The site on the bacterial septation protein SpoVG poses a problem of mixed chemistry. It is built mostly from strands, where aromatic and aliphatic side chains lie beside arginine, lysine and aspartate. A binder has to cover the nonpolar patches without leaving the neighbouring charges buried and unpaired.

Target sequence: MVESSEIQVARLFRVGKEGSKLKAFVDLSIGDSLIVKGFRVVEGEKGLFVGMPSQPGKDGKWYDAAFPTSKEKRQEISELILSAYQEEA

Starting antibody Fv: VH: DVQLQESGPSLVKPSQTLSLTCSVTGDSITRDDWSWIRKFPGNRLEYMGYVFKNGIEIYNPSLKSRISITRDTSKNQYYLDLNSVTTEDTATYYCANINLEYWGQGTLVTVSA VL: DIVLTQSPATLSVTPGNSVSLSCRASQSVDIALHWYQQKSHESPRLLIKYDDYLESGIPSRFRGRGRGTRFRLSINSVETEDFGMYFCQQDSGSFFTFGGGTKLEIK

Folding the sequences together gives this model.
């Protein structure tokens, strides 16, 4: 079982220009075994939020390639990523 | 301001280990992820490997088990070791952060008998 | 490994004209493609990240476009300071790779 403490930010790449809602791409490590790429930090109307890695389907719509198993786990992952994003460089 | 500087030998004999140091100033190496890149004669660039701040190391499969990247946080330095070099390892070696936003000036290493 | 193929290998242009450089990936990298400039005796310089996000300090005459496997770097009204090597680089796969480069030279 992967504990939440085994999930860490592996890489953060800040992007975005004035007026862009996309602020960064983030990769997470799961223990020492797996890197999950493609999390996004996005500016929404209620502040920053975290987008899950996603892929386009054949219908052109976007589907999560990875997702948390619960609302609580989503919040934990989001807080981890946003804390790393909001740290000074 | 973050600055990187490569140091090490400019000439290495075949079969020996190439060892390079990247000295980082202006910030702690614990705040970023770090990499080595090399440029061959003929202007081909190759990402050699990188180490994440959490200690995970990812290496170019073409270098197999010849490569090691390590850190010394007390000296604010990270290192490249490339074993069993051949003349095909002759290149300019750069250190850089993982996102390639900060680069060293590069150091030419020639592998020759 | 994801192979990036840049074309043409050399592009000759008169200053003031516009050019477009091509980078093709062997499999989709979505938008995870970056562009670098390297002039003689200098380290590479990041120009554009994630297809079309211009790095701070880079002139707006540089523009990226593409998604998936086909990408282009455009330079509108080339200036003399723009001559040099241009490389694409991907960070979508399990390991990062560079294209072979395009040399931009004066015609």

All structures and outcomes here are computed predictions, with no experimental check. Numbering runs sequentially along each chain; antibody residues carry VH or VL, and unprefixed residues belong to the target. Each step mutates the parent, the best design so far, and is compared with it.

Step 1 puts asparagine in place of VH Ile56, and the modelled interaction gets much weaker. This CDR-H2 isoleucine rests against Asp32 in a target loop. The variant has no reliable bound pose, so the value of that nonpolar contact is only an inference.

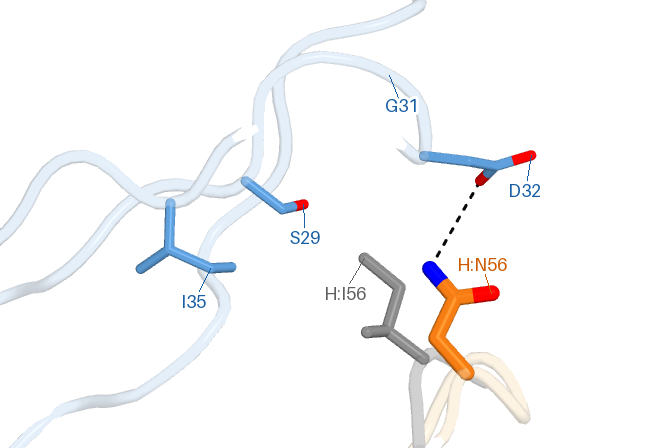
Asparagine in place of VH Ile56 near Asp32 and Ile35, with the old side chain gray, the new one orange and the target's residues blue. Throughout, dashed lines are the polar contacts of just the one model drawn; some don't hold up in repeat predictions, and the text doesn't count them.

Step 2 combines glycine in place of VH Asn54, phenylalanine in place of VL Tyr50 and tyrosine in place of VL Asp91. The predicted interaction weakens sharply. In the parent, VH Asn54 hydrogen-bonds to Gln8 and Ser29, VL Tyr50 covers Phe13, Val15 and Phe25, and VL Asp91 pairs with Arg11. Losing the polar partners is a plausible cause, but no dependable complex emerges to show it.

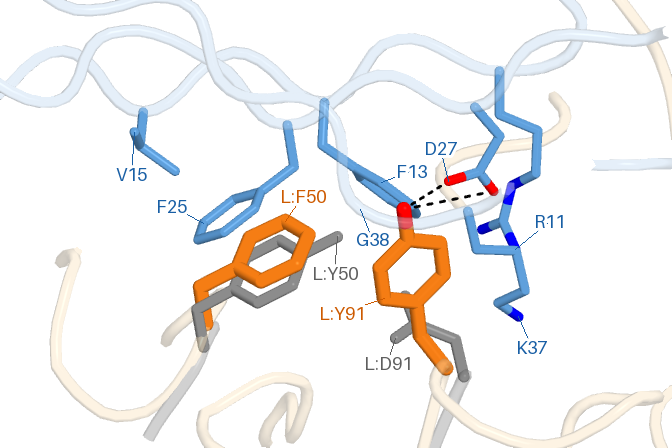
Tyrosine in place of VL Asp91 and phenylalanine in place of VL Tyr50, near Arg11, Phe13 and Lys37.

Step 3 brings tryptophan in place of VH Arg31, tyrosine in place of VL Ile31 and leucine in place of VL Tyr50. The modelled interaction is far weaker. VH Arg31 only grazes the target's C-terminus, whereas both VL residues meet Phe25. Reshaping that hydrophobic cover may spoil the fit, though the pose is too uncertain to tell.

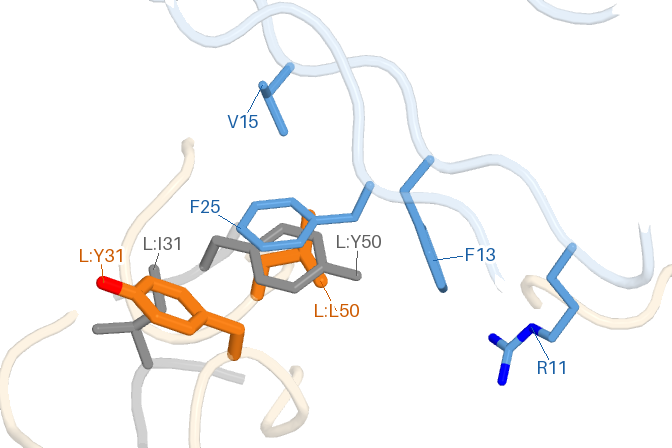
Leucine in place of VL Tyr50 and tyrosine in place of VL Ile31, near Phe13, Val15 and Phe25.

With glutamate in place of VH Ile56, tyrosine in place of VL His34 and isoleucine in place of VL Lys49, step 4 gives a much weaker predicted interaction. Both original VL residues touch Phe13, and the framework lysine also hydrogen-bonds to the Arg14 backbone, which an isoleucine side chain cannot do. The glutamate might also repel Asp32. No trustworthy pose separates these explanations.

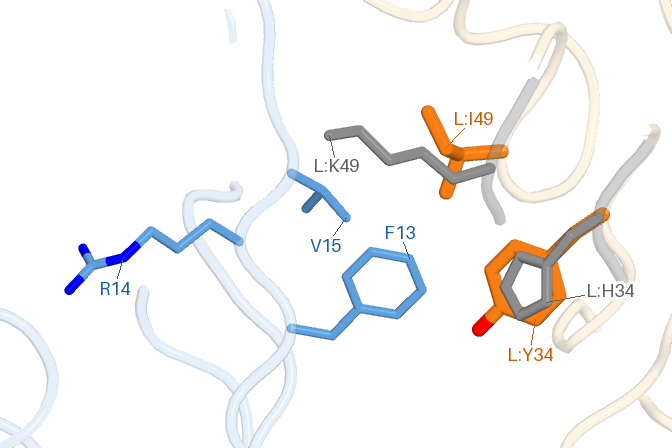
Isoleucine in place of VL Lys49 and tyrosine in place of VL His34, laid onto the parent's pose beside Phe13, Arg14 and Val15.

In step 5, glycine in place of VH Asn99 greatly weakens the modelled interaction. This CDR-H3 asparagine hydrogen-bonds to Arg11 and the Leu12 backbone while lying against Phe13. Glycine has no side chain for these jobs, and the complex becomes uncertain.

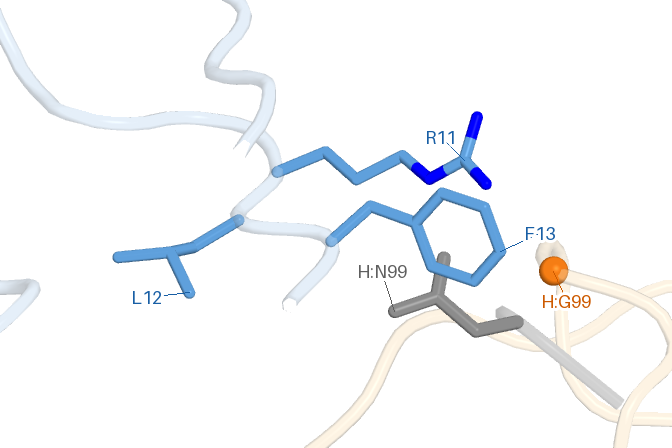
Glycine in place of VH Asn99, beside Arg11, Leu12 and Phe13.

Step 6 tries aspartate in place of VH Asn99, and the computed interaction is again far weaker. Aspartate keeps the shape and might seem suited to Arg11, yet no clear pose results. The site probably needs the neutral amide, which can donate hydrogen bonds as well as accept them.

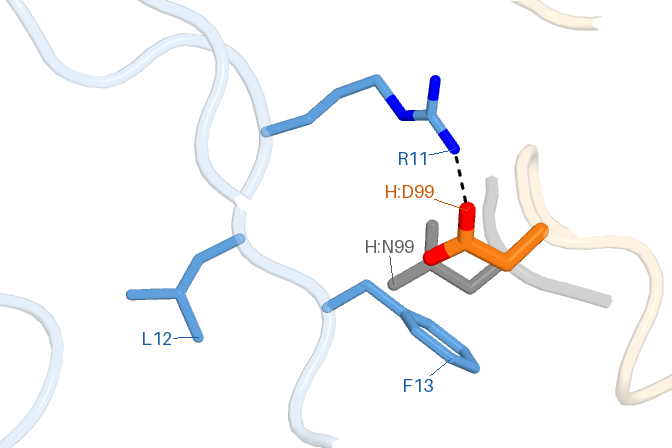
Aspartate in place of VH Asn99, beside Arg11, Leu12 and Phe13.

Step 7 puts glutamine in place of VL Phe96, and the modelled interaction gets stronger. The CDR-L3 ring lies against Arg11, while glutamine only brushes it. Nearby, VL Asp91 gives up its close packing with Arg11 but keeps that salt bridge and adds one to Lys37. A flexible polar neighbour may let these charges arrange themselves better. This variant becomes the parent.

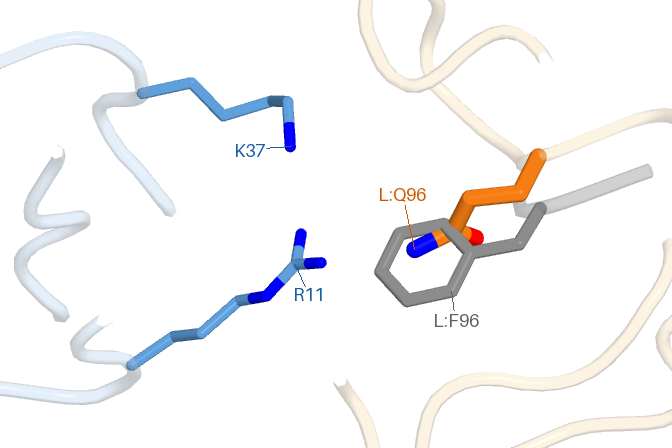
Glutamine in place of VL Phe96, near Arg11 and Lys37.

Step 8 introduces tryptophan in place of VH Asn99, phenylalanine in place of VL Ser56 and aspartate in place of VL Ser92. The predicted interaction falls off steeply, and the pose is unresolved. Neither serine has much target contact, so steps 5 and 6 make the lost asparagine the likeliest cause.

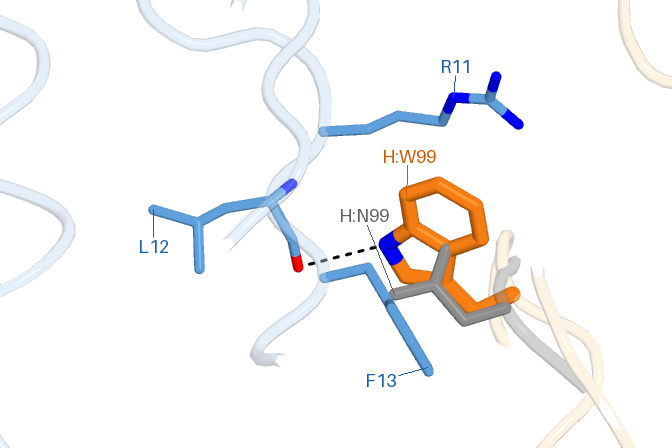
Tryptophan in place of VH Asn99, beside Arg11, Leu12 and Phe13.

Tryptophan in place of VH Ile98, in step 9, makes the modelled interaction much weaker. The CDR-H3 isoleucine sits against Arg11. An indole may be too bulky there, although no credible complex is available to confirm a clash.

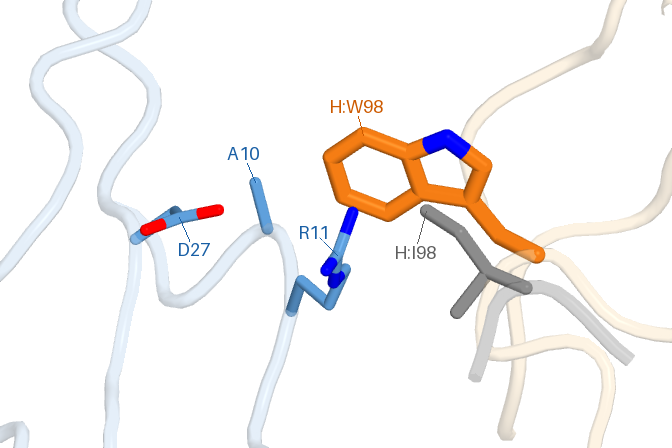
Tryptophan in place of VH Ile98, near Ala10, Arg11 and Asp27.

Step 10 has glycine in place of VH Arg31, valine in place of VL Ile31 and glutamate in place of VL Asp91. The computed interaction gets weaker. Valine still meets Phe25, glutamate keeps the salt bridges to Arg11 and Lys37, and only a faint touch on Glu88 disappears. The contacts do not explain the decline.

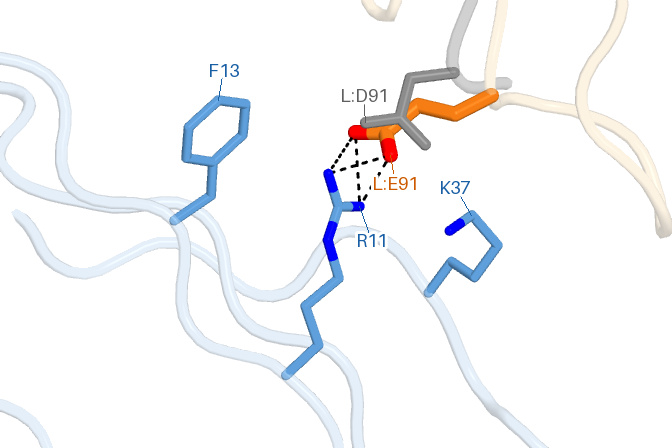
Glutamate in place of VL Asp91, near Arg11, Phe13 and Lys37.

In step 11, isoleucine in place of VH Phe52, phenylalanine in place of VL Ser56 and tyrosine in place of VL Ser92 leave the modelled interaction about the same. The CDR-H2 isoleucine keeps contact with Ala10 but loses Ile35. The phenylalanine finds no lasting partner, and the tyrosine merely skims Lys37 and Gln55. The parent is retained.

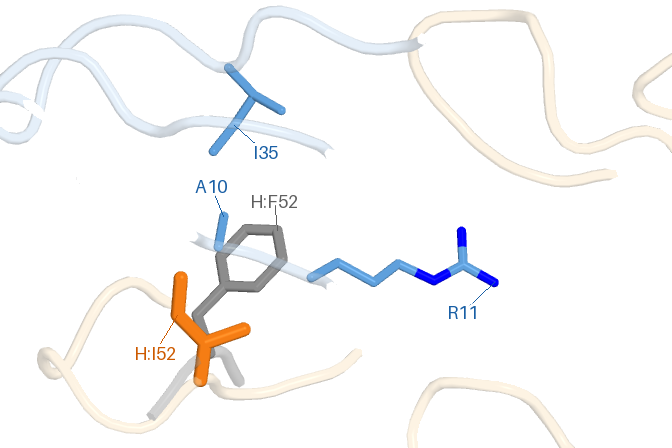
Isoleucine in place of VH Phe52, near Ala10, Arg11 and Ile35.

Step 12 uses threonine in place of VH Asn54, leucine in place of VH Glu101 and valine in place of VL Lys49, and the predicted interaction weakens. Threonine touches Gln8 without the hydrogen bonds to it and Ser29, and leucine drops a marginal contact with Phe13. Valine keeps Phe13 but loses the Arg14 backbone bond, and both it and VL Tyr50 lose Val15. The missing hydrogen bonds are a reasonable suspect.

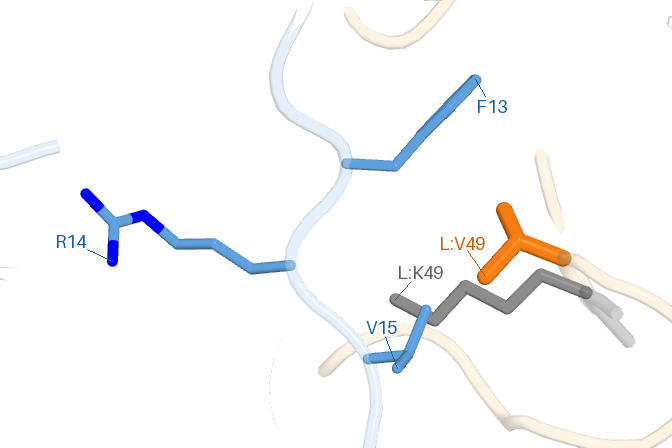
Valine in place of VL Lys49, beside Phe13, Arg14 and Val15.

Step 13 combines lysine in place of VH Arg31, tyrosine in place of VH Phe52 and leucine in place of VL Asp91. The modelled interaction becomes far weaker. Lysine loses the slight touch on Glu88, and tyrosine keeps the contacts with Ala10 and Ile35. Leucine reaches Phe13 and retains the backbone bond to Lys37, but cannot pair with Arg11 or Lys37 by charge, probably the main cost.

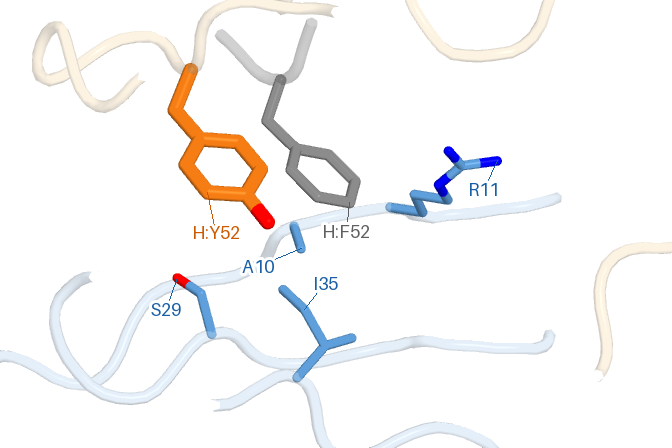
Tyrosine in place of VH Phe52, near Ala10, Arg11 and Ile35.

Step 14 puts serine in place of VH Asp33, tyrosine in place of VH Phe52 and aspartate in place of VH Glu101. The predicted interaction strengthens. Tyrosine now lies against Arg11 as well as Ala10 and Ile35. The CDR-H1 serine touches Ala10 lightly, and the shorter acid withdraws from Phe13. A smaller residue at VH 33 may give the ring room, but the gain belongs to the set, and all three are carried forward.

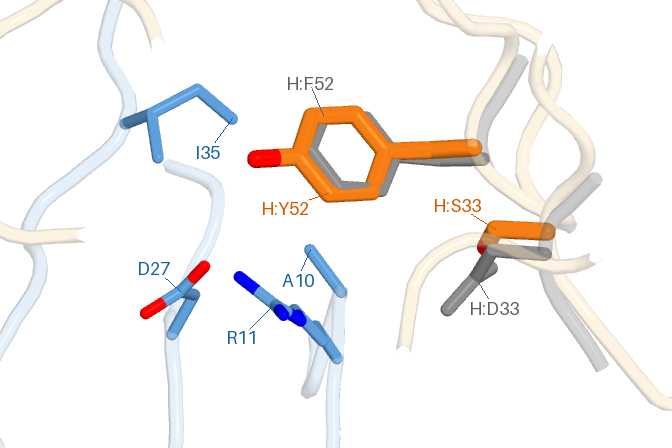
Tyrosine in place of VH Phe52 and serine in place of VH Asp33, near Ala10, Arg11 and Ile35.

Step 15 brings phenylalanine in place of VL Tyr50, glutamate in place of VL Asp52 and arginine in place of VL Ser92, and the modelled interaction gets stronger. Phenylalanine still covers Phe13, Val15 and Phe25, so the hydroxyl seems dispensable, while glutamate makes no steady contact. Where serine only grazes Lys37, the long arginine hydrogen-bonds to the Ser54 backbone. VH Ile98 also gains a backbone bond to Arg11. These bonds may explain the improvement, and the three mutations enter the parent together.

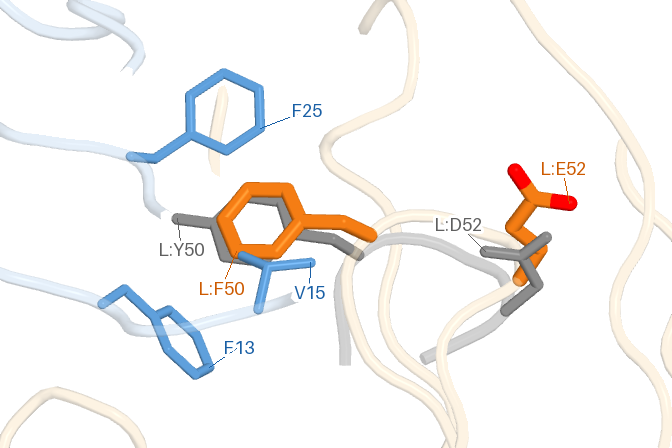
Phenylalanine in place of VL Tyr50 and glutamate in place of VL Asp52, with Phe13, Val15 and Phe25.

With proline in place of VH Arg31, tryptophan in place of VH Tyr52 and threonine in place of VH Asn99, step 16 yields a much weaker computed interaction. Proline leaves Glu88, and tryptophan keeps the tyrosine's partners. Threonine touches Arg11 and Phe13 but lacks the asparagine's hydrogen bonds, matching the earlier trouble at this position. The parent's bonds from VH Ser33 to the Ala10 backbone and from VH Ile98 to Arg11 also vanish, as does the VL His34 contact with Phe13. New bonds to Gly31 and Lys37 evidently do not compensate.

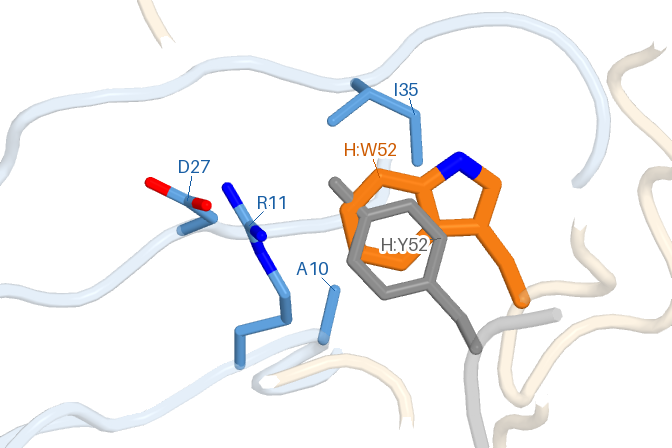
Tryptophan in place of VH Tyr52, near Ala10, Arg11, Asp27 and Ile35.

Step 17 tries threonine in place of VH Ser33, threonine in place of VL Ser28 and leucine in place of VL Arg92. The modelled interaction gets weaker. Hydrogen bonds to the Ala10 and Ser54 backbones are lost. They seem to outweigh the closer fit of VL Thr28 against Pro56 and a new bond from VH Tyr52 to Asp27.

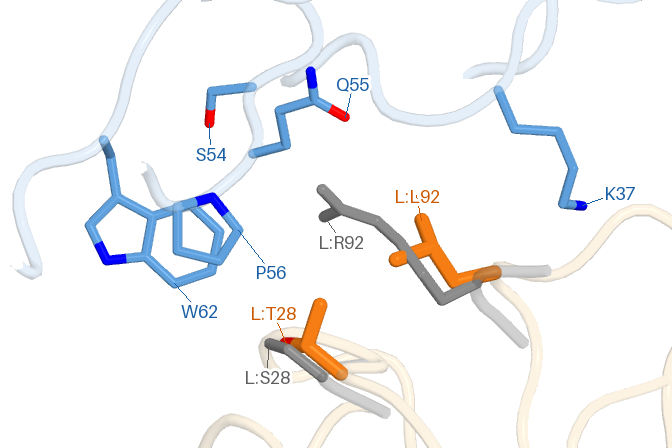
Leucine in place of VL Arg92 and threonine in place of VL Ser28, near Lys37, Ser54, Pro56 and Trp62.

The best design is that of step 15, which carries the mutations of steps 7, 14 and 15. Its modelled interaction is far stronger than that of the starting Fv, and its interface is predicted with confidence.

Final sequence: VH: DVQLQESGPSLVKPSQTLSLTCSVTGDSITRDSWSWIRKFPGNRLEYMGYVYKNGIEIYNPSLKSRISITRDTSKNQYYLDLNSVTTEDTATYYCANINLDYWGQGTLVTVSA VL: DIVLTQSPATLSVTPGNSVSLSCRASQSVDIALHWYQQKSHESPRLLIKFDEYLESGIPSRFRGRGRGTRFRLSINSVETEDFGMYFCQQDRGSFQTFGGGTKLEIK

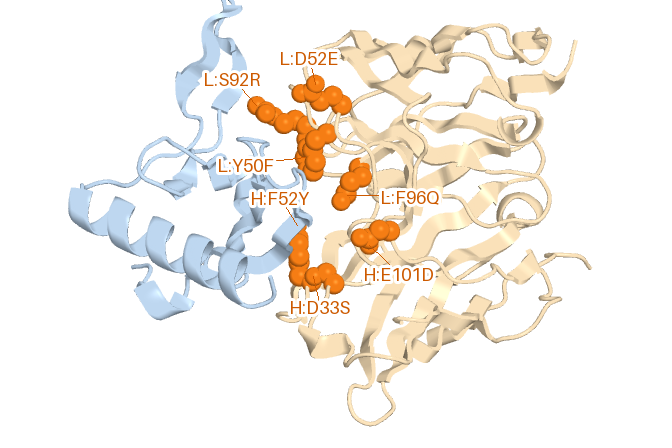
The whole final complex, with the target pale blue, the binder pale orange and side chains that differ from the start as orange spheres.

The predictions favor a binder that reads the strand from Ala10 to Arg14 with hydrogen bonds while covering the adjacent nonpolar patch. Single mutations give the clearest evidence: asparagine at VH 99, isoleucine at VH 56 and VH 98, and glutamine rather than phenylalanine at VL 96.

Combined mutations give less certain guidance. They favor aspartate at VL 91 for Arg11 and Lys37, and an aromatic ring at VL 50 over Phe13, Val15 and Phe25, supported by VL Ile31 and VL His34. Tyrosine suits VH 52, although isoleucine appears tolerated. VH Ser33, VH Asn54, VL Lys49 and VL Arg92 supply hydrogen bonds, mostly to the target's backbone. The predictions argue against replacing the VH 99 amide, crowding Arg11 with tryptophan at VH 98, or trading these salt bridges and hydrogen bonds for nonpolar contact.